# A minibinder against a bacterial DUF5675 domain-containing protein

The binder covered a surface made mostly of loops, where exposed hydrophobic side chains lay among backbone groups available for hydrogen bonding, with an arginine near the end of the chain. The target was a bacterial DUF5675 domain-containing protein, possibly just one domain of it, and the binder was a helical design of 84 residues. All structures and outcomes here came from prediction, not measurement, and real binding could differ.

Target sequence: MITLTRSNAEYFDIDGVFGKLVLQSGDENINLYTKEKIWSIMDKWPYGKPIDSCVPNGEYQIVRQYSPLNKSEELFLYNPDIGVYVYSADRKSATQRYGSIITYQDIHNIAEGCVQVGMNIAQKNGKRALTNTTKAYNILRSWVDKKNEQAIKIKWGRDRII

Starting binder sequence: MILNFEEIEEAAEDGEAADELKKAYKLAKRVEKKAKEVKNSEKKKKLKKLLSQIQILLQQILEDPDEDYEEDIESLAKKFEKLQ

Binder helix 3 lay along the target's Asn8, Ile38, Trp39, Ile41, Met42 and Trp156. Binder Ile2 sat in a separate hydrophobic patch, while Glu67, Asp68, Tyr69 and Asp72 gathered around target Arg158. In each round, a script changed the binder, and the variant was compared with the reference, the best design up to that point.

## Round 1: p.Ile56Phe + p.Gln60Asp

The variant was a much poorer predicted binder and was dropped. In helix 3, Ile56 had packed against target Asn8, Trp39 and Trp156, while Gln60 had only grazed the surface. No reliable binding arrangement emerged afterwards. A phenyl ring may have crowded the isoleucine's site, although the new aspartate could also have contributed.

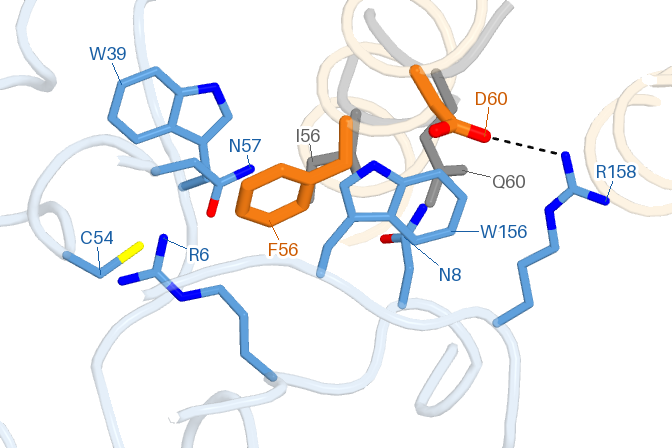
Close-up of p.Ile56Phe + p.Gln60Asp near target Asn8, Trp39, Trp156 and Arg158, with old side chains gray, new ones orange and target residues blue. In every panel, a dashed line is a polar contact in that particular model; a bond that most other predictions lack is treated as absent in the text.

## Round 2: p.Lys49Val + p.Ile56Pro

These changes gave a poorer predicted binder, so the starting design remained the reference. Lys49 had hydrogen-bonded to the backbone of target Gly16 and rested on Ile38. Valine cannot make that side-chain bond, and proline at 56 was likely to distort helix 3. Either might explain why the variant could not be placed with confidence.

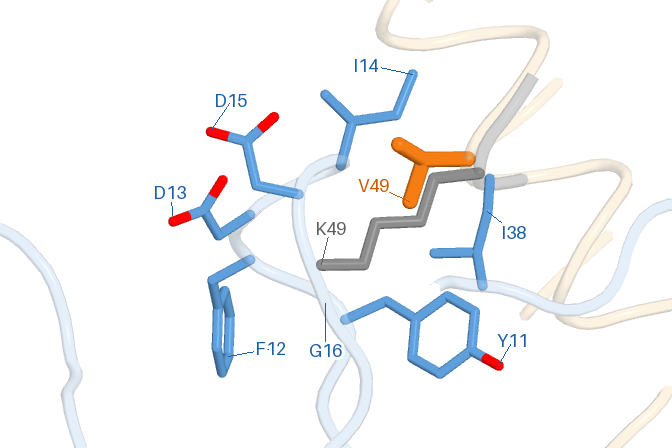
Close-up of p.Lys49Val with target Asp13, Ile14, Gly16 and Ile38.

## Round 3: p.Gln53Met + p.Gln55Trp

The result was a poorer predicted binder, which was discarded. On helix 3, Gln53 had packed against target Asn8 and bonded to it through its own backbone, and Gln55 had lain against target Ile41. The variant's position was uncertain. Losing the polar amides or adding tryptophan's bulk may have spoiled the fit.

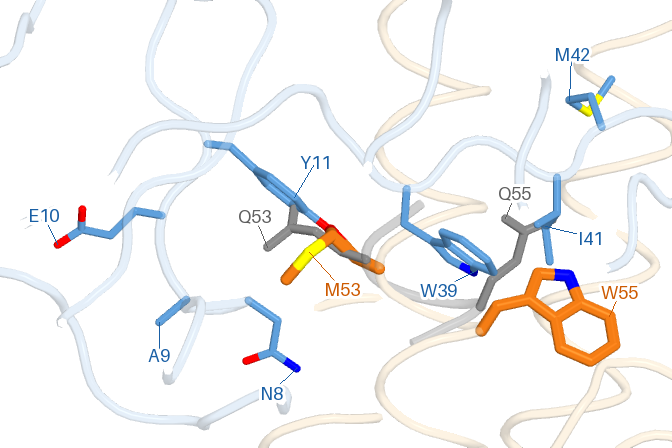
Close-up of p.Gln53Met + p.Gln55Trp with target Asn8, Trp39, Ile41 and Met42.

## Round 4: p.Phe5Leu + p.Gln60Tyr

This pair made a poorer predicted binder and was not kept. Phe5 in helix 1 had had no consistent target contact, and Gln60 had merely brushed target Asn8, Trp156, Gly157 and Arg158. Such light contacts did not explain why no dependable complex was found.

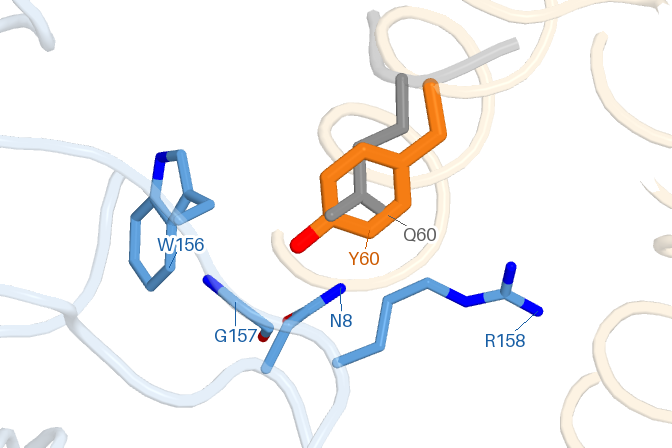
Close-up of p.Gln60Tyr with target Asn8, Trp156, Gly157 and Arg158.

## Round 5: p.Glu32Gln + p.Ala35Gly

A poorer predicted binder resulted, leaving the reference unchanged. Both helix 2 residues had been in only marginal contact with target Met42, yet the variant had no well-defined placement. Glycine tends to destabilize helices, so the cost may have been to the binder's own fold.

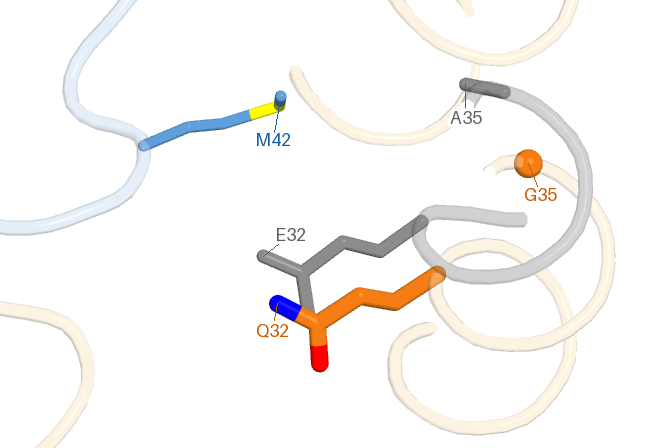
Close-up of p.Glu32Gln + p.Ala35Gly beside target Met42.

## Round 6: p.Ser52Ile + p.Gln53Phe

This design was a much poorer predicted binder and went no further. Ser52 in helix 3 had hydrogen-bonded to the backbone of target Trp39, next to Gln53 on target Asn8. The replacements were larger and nonpolar, and no convincing complex was predicted. They plausibly kept the helix from approaching the target's backbone closely.

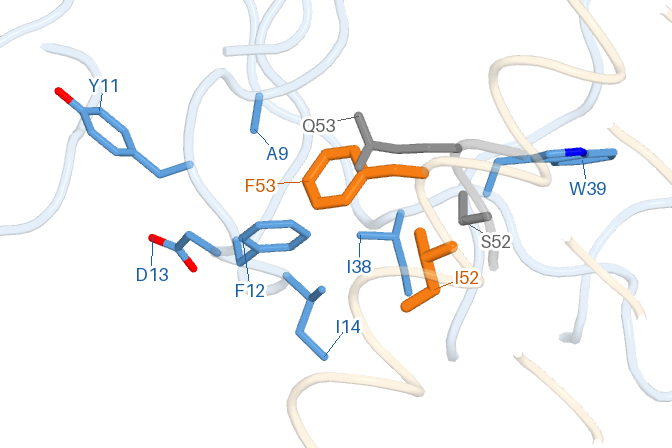
Close-up of p.Ser52Ile + p.Gln53Phe with target Ala9, Tyr11, Ile38 and Trp39.

## Round 7: p.Phe5Gln + p.Gln55Val

The variant was a comparable predicted binder, and the reference stayed. Gln5 packed on target Met42, where phenylalanine had made no lasting contact, and Val55 preserved the packing on target Ile41. Binder Lys79 also reached target Tyr11. The extra contacts brought no clear net benefit.

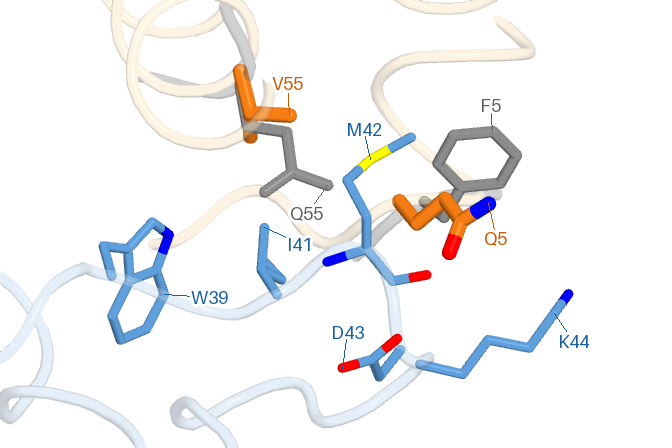
Close-up of p.Phe5Gln + p.Gln55Val with target Ile41, Met42 and Lys44.

## Round 8: p.Phe5Trp + p.Glu6Asp

Together these produced a better predicted binder, which became the reference. In helix 1, Trp5 now lightly touched target Ile41. Glu6 had only skimmed target Lys44, whereas Asp6 packed against it and formed a salt bridge. The shorter acid may have positioned its charge more favorably, but its effect could not be separated from the tryptophan's.

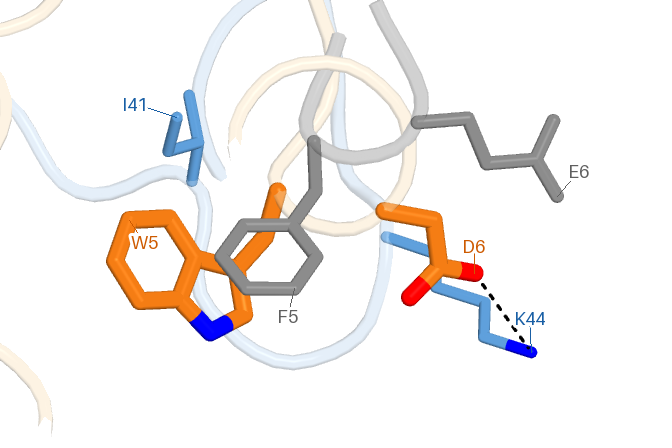
Close-up of p.Phe5Trp + p.Glu6Asp with target Ile41 and Lys44.

## Round 9: p.Leu57Met + p.Gln59Ala

Neither a better nor a poorer predicted binder, this variant was set aside. In helix 3, Met57 grazed target Asn8 as leucine had. Ala59 gave up glutamine's hydrogen bond to target Trp39, while binder Lys36 gained packing on target Met42. The bond was perhaps dispensable, or its loss was offset.

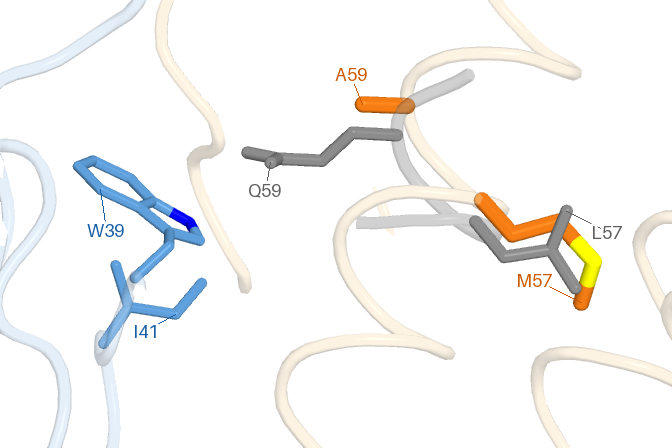
Close-up of p.Leu57Met + p.Gln59Ala with target Trp39 and Ile41.

## Round 10: p.Leu3Ile + p.Asn4Ser

These changes yielded a much better predicted binder and joined those of round 8 in the new reference. Both lay in the N-terminal loop. Ile3 brushed target Ile41, as leucine had, and Ser4 only skimmed target Ile41 and Pro46, whereas asparagine had packed on Pro46.

The gains appeared elsewhere: binder Trp5 and Glu32 packed on target Met42, and Gln55 hydrogen-bonded to the backbone of target Ile41. The altered loop may have let neighboring residues settle closer, though neither change was tested alone.

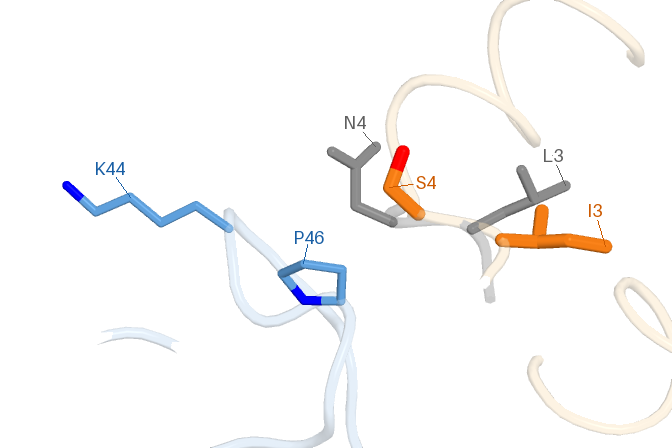
Close-up of p.Leu3Ile + p.Asn4Ser with target Lys44 and Pro46.

## Round 11: p.Ile56Ala + p.Tyr69Phe

The pair gave a poorer predicted binder and was rejected. Ala56 still packed on target Trp156 but lost Asn8 and Trp39, while Phe69 in helix 4 kept tyrosine's contact with target Arg158. Binder Gln53 gained packing on target Tyr11 and Gln60 on Trp156, but Lys45 left target Ile14. Alanine probably underfilled the isoleucine's site, although the missing tyrosine hydroxyl may also have mattered.

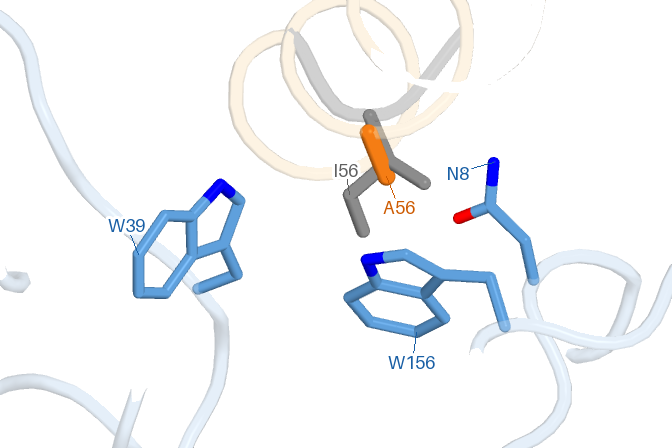
Close-up of p.Ile56Ala with target Asn8, Trp39 and Trp156.

## Round 12: p.Gln53Trp + p.Leu83Pro

This was a much poorer predicted binder, and the reference held. Trp53 retained a hydrogen bond to the backbone of target Asn8 and packed on Asn8 and Glu10, but the bond from its own backbone disappeared. Position 83, near the end of helix 4, had no regular target contact before or after. The bulky ring may have shifted helix 3, or proline may have frayed helix 4.

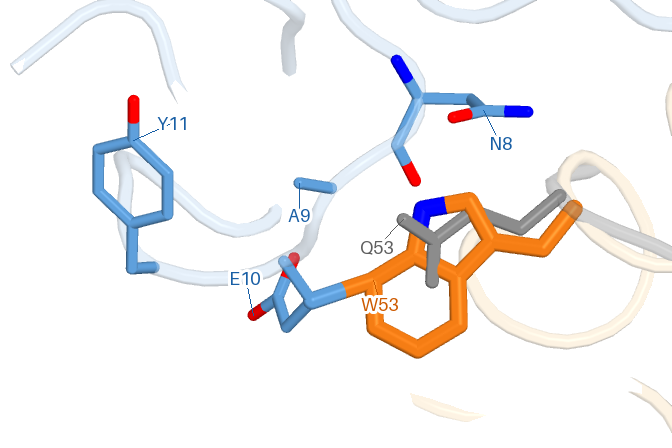
Close-up of p.Gln53Trp with target Asn8, Ala9, Glu10 and Tyr11.

## Round 13: p.Ile56Ala + p.Asp68Ser

The outcome was a much poorer predicted binder, also discarded. Ala56 packed on target Asn8 and Trp156 but not Trp39. Binder Gln60 gained contact with target Trp156, while Trp5 and Glu32 lost target Met42. Ser68, in the loop before helix 4, kept the backbone hydrogen bond to target Arg158. The drop exceeded that of round 11, hinting that losing the aspartate carried a cost of its own.

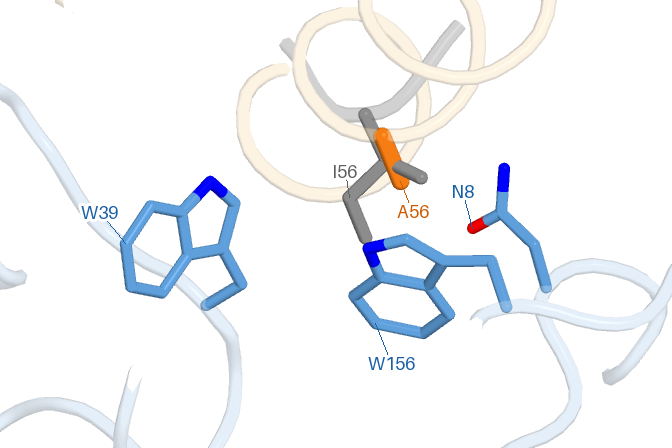
Close-up of p.Ile56Ala among target Asn8, Trp39 and Trp156.

## Round 14: p.Ile2Asp + p.Tyr69Gln

With these changes the design was a much poorer predicted binder and was not retained. Ile2, in the N-terminal loop, had nestled among target Pro46, Tyr47, Pro56 and Ile82, and Tyr69 had lain against target Arg158. No trustworthy placement remained. A charge in that hydrophobic patch was probably costly, as may have been the loss of the ring beside the arginine.

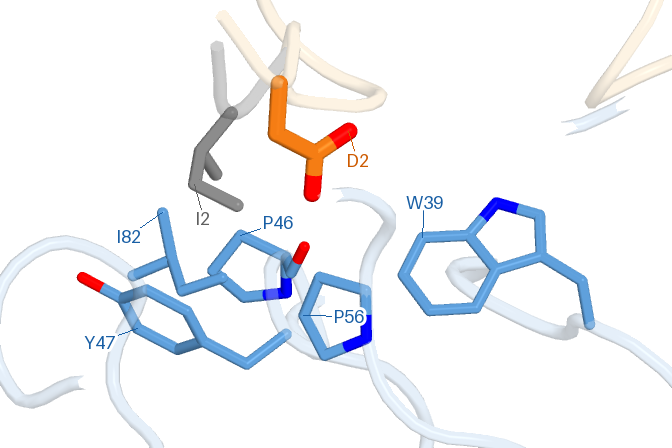
Close-up of p.Ile2Asp, with the variant laid onto the reference's pose, near target Pro46, Tyr47, Pro56 and Ile82.

## Round 15: p.Lys45Met + p.Asp68Ser

This combination was a much poorer predicted binder, so the reference stood. Met45 in helix 3 lost lysine's packing on target Ile14, and binder Gln59 lost its hydrogen bond to target Trp39. Ser68 again kept the backbone bond to target Arg158. Aspartate may have shaped the loop or attracted the arginine, but the contacts did not establish this.

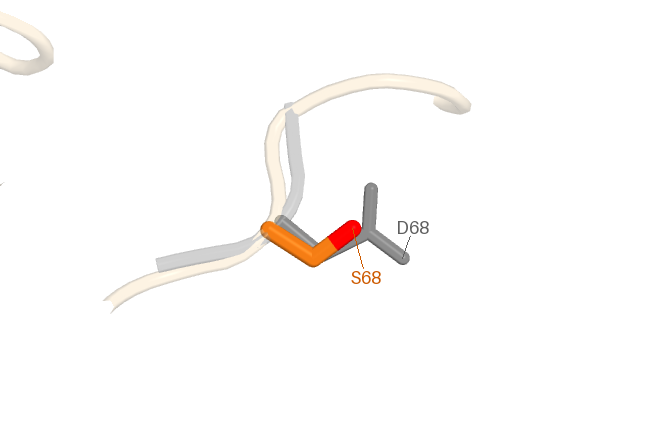
Close-up of p.Asp68Ser, with no target residue near enough to be drawn.

## The final design

The best design came from round 10 and carried p.Leu3Ile + p.Asn4Ser + p.Phe5Trp + p.Glu6Asp. It was a much better predicted binder than the start, with a confidently modelled interface. The Asp6 salt bridge from round 8 was not among its steady contacts.

Final binder sequence: MIISWDEIEEAAEDGEAADELKKAYKLAKRVEKKAKEVKNSEKKKKLKKLLSQIQILLQQILEDPDEDYEEDIESLAKKFEKLQ

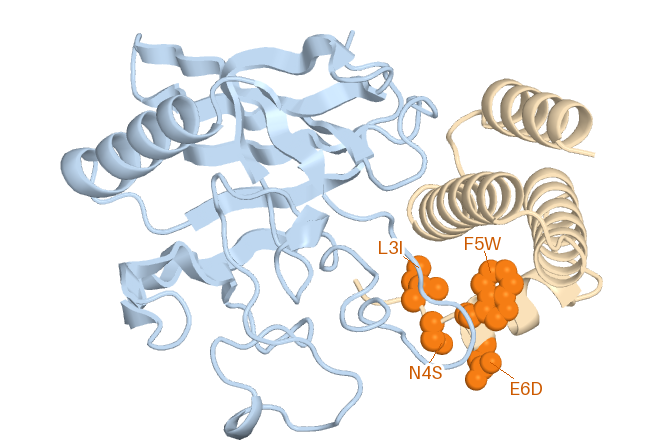
The final complex, with the target pale blue, the binder pale orange and side chains that differ from the start as orange spheres.

## What the predictions favored

Because changes came in pairs, these preferences were inferred. The predictions favored aliphatic side chains at two binder positions: Ile2 among target Pro46, Tyr47, Pro56 and Ile82, and Ile56 against target Asn8, Trp39 and Trp156. Along helix 3, they favored hydrogen bonding to the target's backbone, from Lys49 to Asp13 and Gly16, from small Ser52 to Trp39, and from Gln53 to Asn8. Binder Lys45 and Lys46 laid their long chains on target Ile14.

Target Arg158 suited an acidic and aromatic cluster, with salt bridges from binder Glu67 and Asp72, a backbone bond from Asp68 and packing from Tyr69. Target Met42 was covered by binder Trp5, Glu32, Leu51 and Gln55, and the gains came from changing binder positions 3 to 6 nearby. Positions 55, 57 and 59 tolerated some substitution.

The combinations to avoid, by these predictions, were those with a charge at binder position 2, a ring or alanine at 56, large nonpolar residues at 52 or 53, serine at 68, or proline or glycine within a helix.